Side-chain replacements in a minibinder against DNA polymerase subunit beta

The target is DNA polymerase subunit beta from the TACK group of archaea, possibly a single domain of the protein. Its site combines a largely hydrophobic helical surface with a neighbouring strand and several acidic side chains.

Target sequence: MEGVLAILLFGSTARDQPLARDIDICIVAPRIGDKASLLLKALSKVRRPGYDIWLFEELPLYMKVEVIRNHRVLHCRRLEELYDYFANIMALWRDQEVRIRRYSRLLKS

Starting sequence of the 79-residue binder: SPAFLAAFEEIIKGFPGRERRQLMRALRLMVRKVASENDPKIIARKSRIIDEFLEKIRKGGLNYDQLLEELSKLLRAVN

Here is the predicted structure of the unmutated complex.
């Protein structure tokens, strides 16, 4: 699919766990604005049972971090671009984590 | 509106959980796209198209693949 930066495997399948599971596929496409069209095209192409299709940009931040930490790359147009993008997401996460810790300390005071 | 999402979720209640999630994910993206419009005439037109879609699928009998095809038609109609 054109405009897709990467296709990732994540979740229990990315960790190679032994029990049968849904296969979690994450599409990374920061330059595609029409996410509905992207998702419907992907769902139409992946017609096999047990597949679950996710859009990286639509995930809450904590799930984006989980995908970054535990994935396999099935396809990637440009790895440098992918990992630069991941680094920006991780920077957002660290900033949010620092603010959460400060809030927790204030509540204990 | 939240009413459209709730009506669709009720129609697909009998589908396996994975299929329900995928269909709801696609519909939420479409509804959000319609809700981002500022022109009330365009919003009203796209909302009527969604209502007609719901009436069509409420009659039942569609499988997952047929519902995906109908969602694709809906997307083209509201673009």
């Amino acid at each position: 699919m054109e405009g897709v930066l990467a296709i990732l495997l994540f979740g229990s399948t990315a960790r190679d766990q032994p029990l049968a599971r849904d296969i979690d596929i994450c599409i990374v496409a920061p330059r595609i604005g029409d996410k509905a069209s992207l998702l419907l095209k992907a769902l139409s192409k992946v017609r096999r049972p047990g597949y679950d299709i996710w859009l990286f940009e639509e995930l809450p931040l904590y799930m984006k971090v989980e995908v970054i930490r535990n994935h396999r790359v099935l396809h990637c147009r440009r790895l440098e671009e992918l990992y630069d993008y991941f680094a920006n997401i991780m920077a957002l996460w660290r900033d949010q984590e620092v603010r959460i810790r400060r809030y927790s300390r204030l509540l204990k005071s | 509106s939240p009413a459209f999402l709730a009506a669709f979720e009720e129609i697909i209640k009998g589908f396996p959980g994975r299929e329900r999630r995928q269909l709801m994910r696609a519909l939420r993206l479409m509804v959000r796209k319609v809700a981002s419009e500022n022109d009330p005439k365009i919003i009203a037109r796209k909302s009527r198209i969604i209502d007609e879609f719901l009436e069509k699928i409420r009659k039942g009998g569609l499988n997952y693949d047929q519902l995906l095809e109908e969602l694709s038609k809906l997307l083209r109609a509201v673009n």

All structures and outcomes described here are computed predictions, and none comes from an experiment. Binder helix 2 lies against target A36, L39, L40 and L43, follows the strand from Y51 to W54, and pairs basic side chains with target D22, D34, D52 and E58. Binder helix 4 meets the target from A36 to R47. Each trial makes one replacement in the parent sequence, meaning the best design so far, and is compared with it. The parent changes only where stated.

Trial 1, D65N in helix 4, leaves predicted affinity about the same. D65 forms a salt bridge with target R47, whereas the neutral asparagine has no stable partner. The charge pair therefore appears to contribute little.

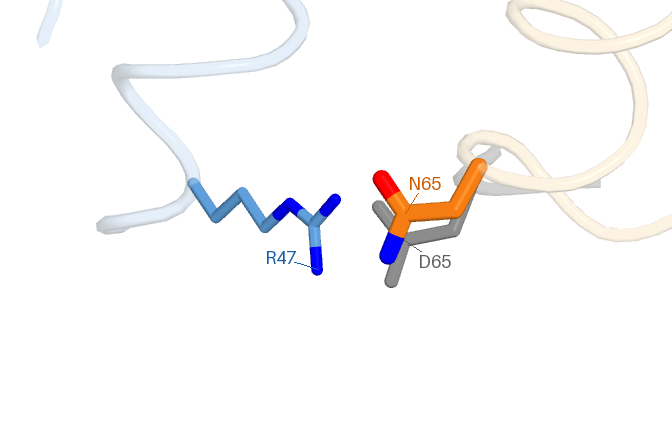
D65N beside target R47, with the old side chain in gray, the new one in orange and the target residue in blue. In every panel, a dashed line is a polar contact in that particular model; some don't hold up in repeat predictions, and the text doesn't count them.

In trial 2, Q22V in helix 2 gives a predicted loss. Q22 rests against target L43, D52 and I53 and hydrogen bonds to D52, but valine cannot be placed reliably. A short, branched side chain probably lacks the reach to fill this position.

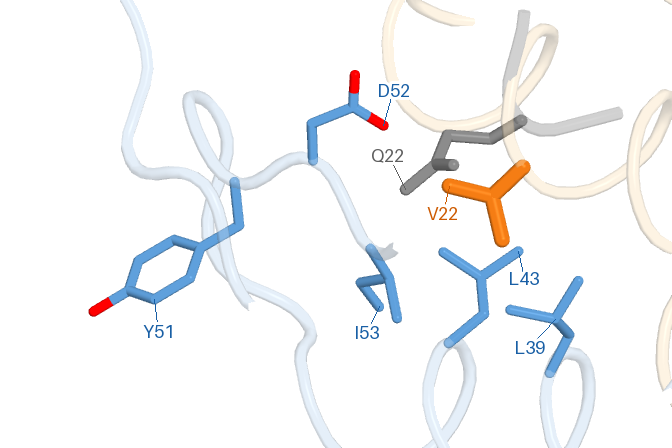
Q22V with target L39, L43, Y51, D52 and I53.

Predicted affinity is essentially unchanged by R18Q in trial 3. The helix 2 arginine contacts target G50 and D52 and hydrogen bonds to the Y51 backbone. Glutamine keeps that bond and leans on Y51, suggesting that the charge is dispensable. Binder Q22 loses its hydrogen bond to target D52 without evident cost.

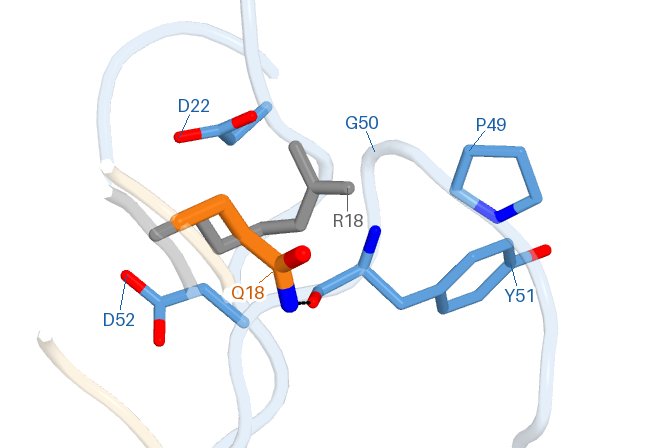
R18Q near target D22, G50, Y51 and D52.

Trial 4 introduces L75N in helix 4, and predicted affinity is much higher. Leucine lies against target A36, S37 and L40, while asparagine retains the L40 contact and hydrogen bonds to S37. A small amide plausibly suits this spot, where a serine borders the hydrophobic surface. L75N is carried forward in the parent sequence.

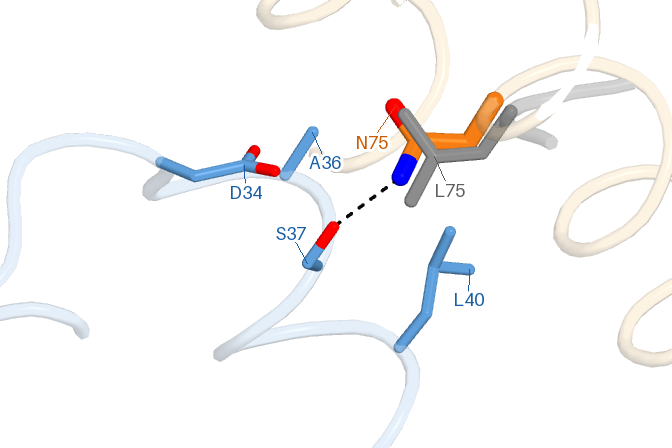
L75N with target D34, A36, S37 and L40.

With L71I in trial 5, the modelled interface deteriorates. Both side chains touch target L40 from helix 4, so the local contacts do not explain the result, although branching nearer the backbone may fit less well. Elsewhere, binder R18 exchanges its bond to the target Y51 backbone for a salt bridge with target D22.

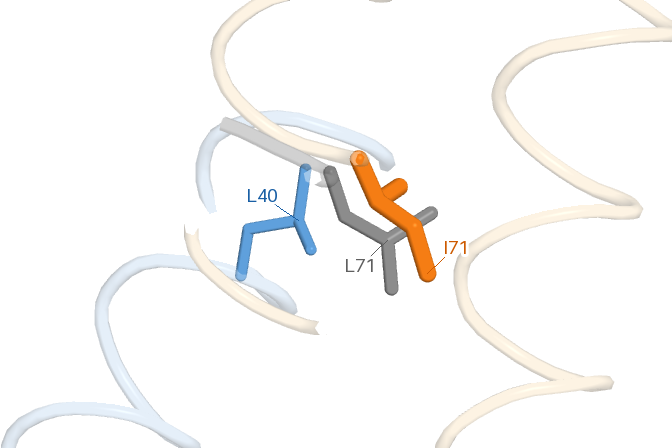
L71I beside target L40.

L68Y, in trial 6, is expected to reduce affinity. This helix 4 leucine sits against target L43. Tyrosine instead contacts target L40, S44 and R47 and hydrogen bonds to the L40 backbone, while binder L71 loses contact with L40. The ring seems to disturb hydrophobic packing that its new contacts cannot replace.

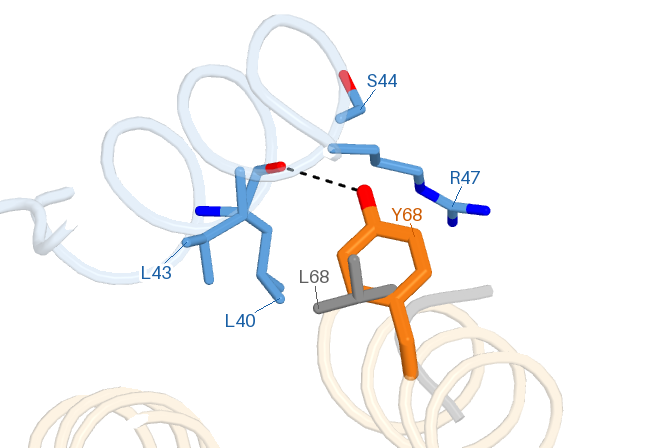
L68Y among target L40, L43, S44 and R47.

Trial 7 tests N75W, and predicted affinity decreases. Tryptophan keeps the hydrogen bond to target S37, adds one to D34 and lies across D34, A36 and S37, but gives up L40. The additional bond apparently does not make up for the compact fit of asparagine.

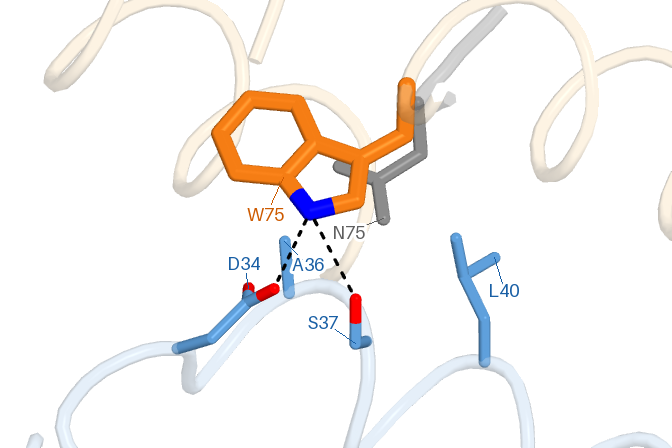
N75W with target D34, A36, S37 and L40.

In trial 8, Q22R produces a large predicted loss. Arginine still touches target L43, but leaves D52 and I53 and bonds to the Y51 backbone. Binder R18 loses its own bond there and pairs with target D22. Together with the valine result, this suggests that position 22 needs the length and shape of glutamine.

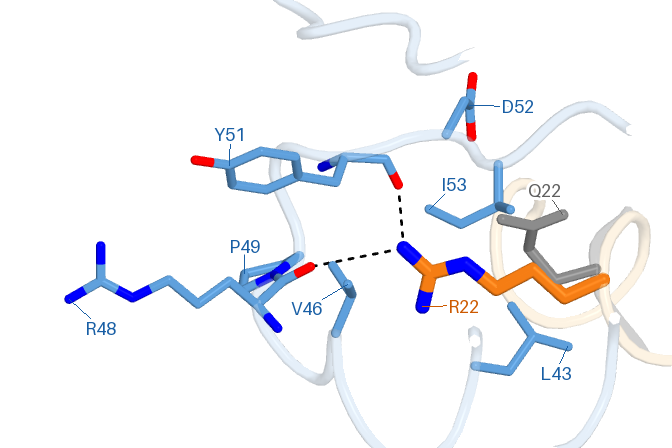
Q22R near target L43, Y51, D52 and I53.

Predicted affinity is much lower with N75F in trial 9. Asparagine engages target S37 and L40, whereas the placement of phenylalanine is uncertain. Like leucine, its side chain cannot hydrogen bond to S37. Tryptophan can, which may explain why it suffers the smaller loss of the two aromatic residues.

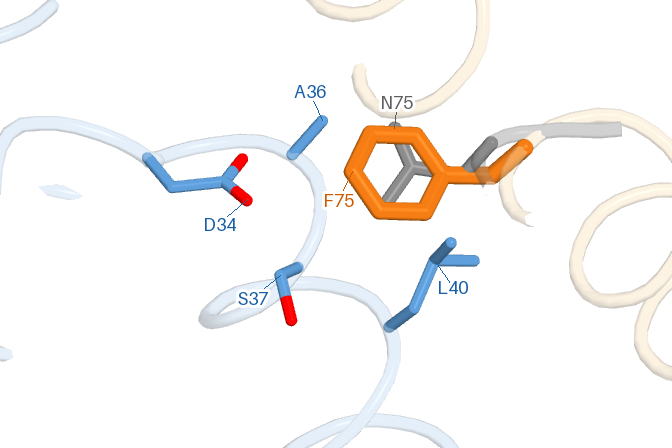
N75F with target D34, A36, S37 and L40.

Trial 10 makes the replacement L29D in helix 2, and the modelled interface deteriorates sharply. Leucine nestles among target K35, A36, L39 and E58, while aspartate has no well-defined position. The likely cost is a loss of hydrophobic packing, compounded by a negative charge near E58.

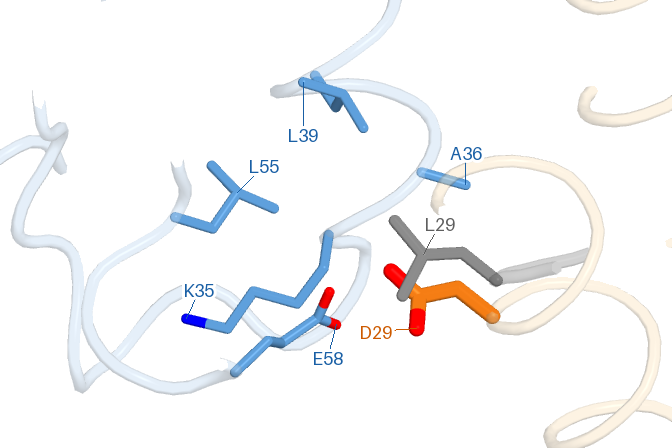
L29D among target K35, A36, L39, L55 and E58.

M30I in trial 11 is expected to enhance affinity. Both residues only graze target A36 and L40 from helix 2. Elsewhere, binder R18 gains contact with target D52, binder D65 loses its salt bridge, and binder L71 loses contact with target L40. These shifts offer no clear reason for the gain. M30I joins L75N in the parent sequence.

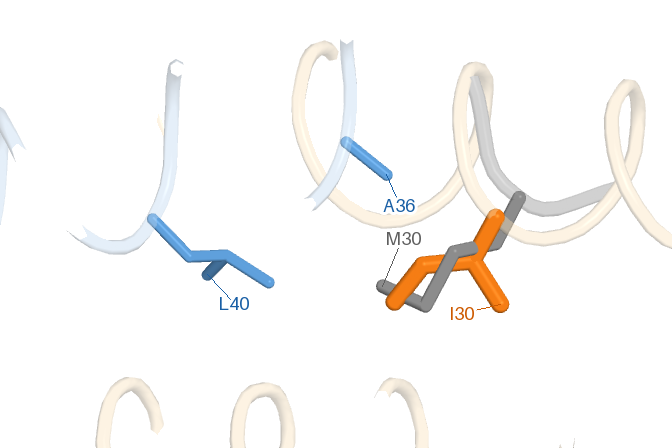
M30I beside target A36 and L40.

In trial 12, R32K makes no appreciable difference to predicted affinity. Lysine preserves the salt bridge from helix 2 to target E58, so either basic side chain appears adequate.

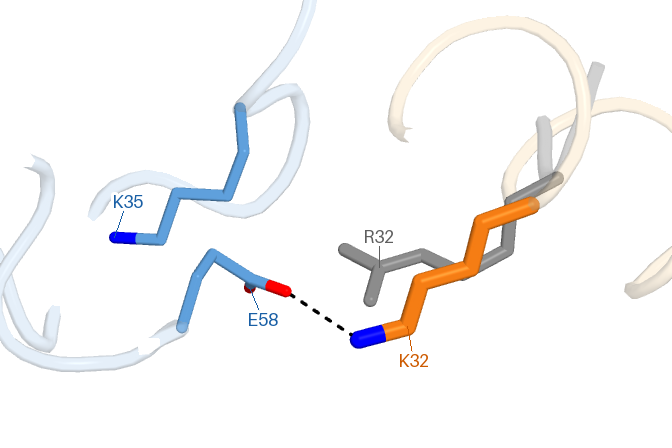
R32K with target K35 and E58.

Predicted affinity holds steady with I30V in trial 13. Valine, like isoleucine, makes only marginal contact with target A36 and L40. The position may favor a compact, branched side chain over flexible methionine. The parent sequence retains I30.

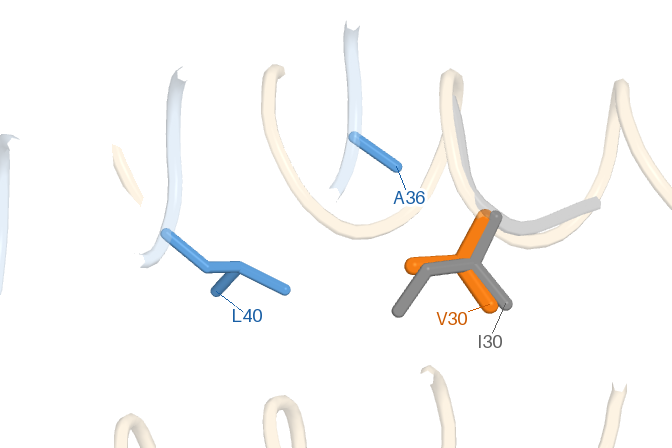
I30V beside target A36 and L40.

Trial 14 introduces R25M in helix 2, and the modelled interface improves. Arginine forms a salt bridge with target D52, bonds to the I53 backbone and rests on W54, whereas methionine lies against target L39. Binder R21 takes over the I53 and W54 contacts and releases target D22, and binder Q22 shifts its hydrogen bond from the I53 backbone to D52. One arginine may be enough for this strand, freeing position 25 to add hydrophobic packing. R25M is carried forward with L75N and M30I.

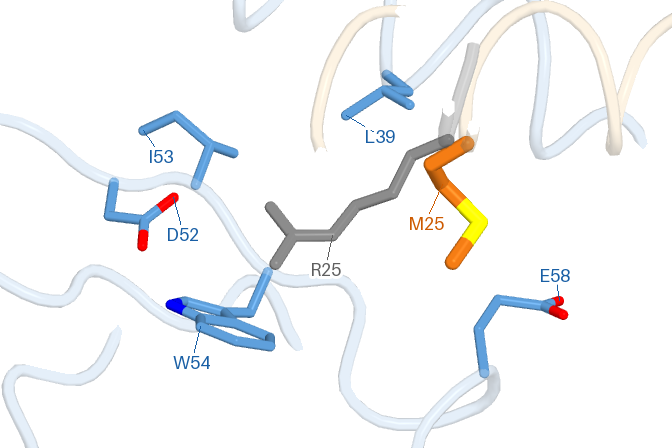
R25M with target L39, D52, I53, W54 and E58.

With R21L in trial 15, predicted affinity is lower. Leucine maintains the contact from helix 2 to target W54, but loses the salt bridge with D52 and the bond to the I53 backbone. Binder R18 and Q22 pick up those respective partners, although Q22 gives up its bond to D52. The rearrangement seems an incomplete substitute for arginine.

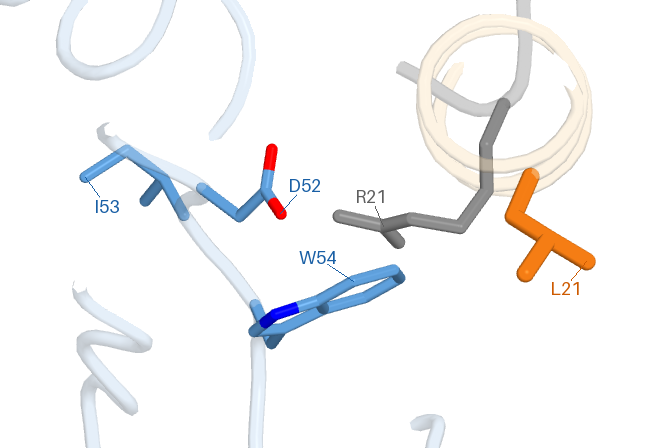
R21L near target D52, I53 and W54.

D65K, in trial 16, yields neither a predicted gain nor a loss. In this parent, aspartate only brushes target R47, and lysine makes no lasting contact. Tolerance of a reversed charge supports the view that position 65 is peripheral.

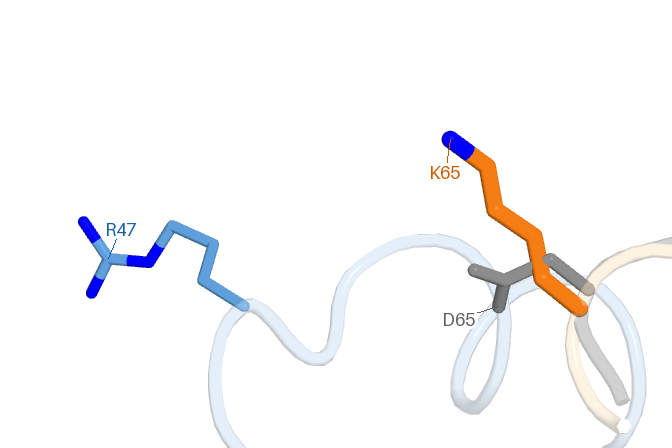
D65K beside target R47.

Trial 17 tests R18M, and predicted affinity stays level. Arginine pairs with target D22, bonds to the Y51 backbone and touches D52, while methionine simply lies along target G50, Y51 and D52. As glutamine is also tolerated, contact with this stretch may suffice without any particular polar bond. R18 is retained.

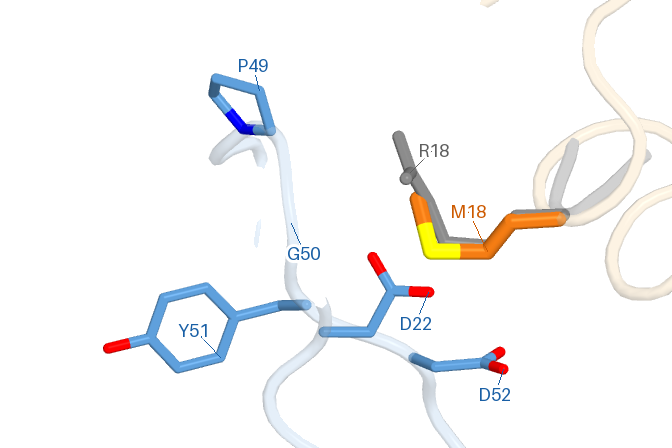
R18M near target D22, G50, Y51 and D52.

The best design overall carries R25M, M30I and L75N. Its predicted affinity is much higher than that of the starting design, and its interface is modelled with confidence.

Final sequence: SPAFLAAFEEIIKGFPGRERRQLMMALRLIVRKVASENDPKIIARKSRIIDEFLEKIRKGGLNYDQLLEELSKLNRAVN

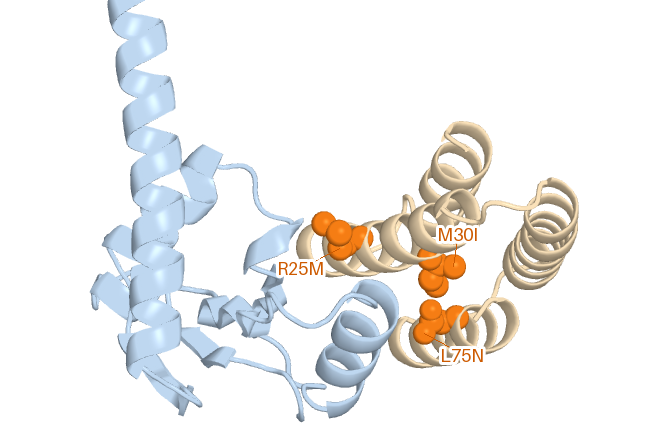
The whole final complex, with the target in pale blue, the binder in pale orange and the side chains from R25M, M30I and L75N as orange spheres.

The predictions favor a binder that covers the target's helical surface with aliphatic side chains: M25 and L29 against target L39, A26 against L40, and L68 against L43. They also prefer leucine to isoleucine at binder position 71, and isoleucine or valine to methionine at 30, for reasons the contacts leave open. Around this core they favor well-fitted polar groups, with N75 bonding to target S37, Q22 spanning target L43 and D52, and R21 engaging target D52, I53 and W54. Arginine or lysine serves at 32 opposite target E58, and binder K33, which is not varied, pairs with target D34. Binder positions 18 and 65 tolerate the replacements tried. The predictions argue against an acid at 29, valine or arginine at 22, leucine at 21, tyrosine at 68, and leucine or an aromatic ring at 75.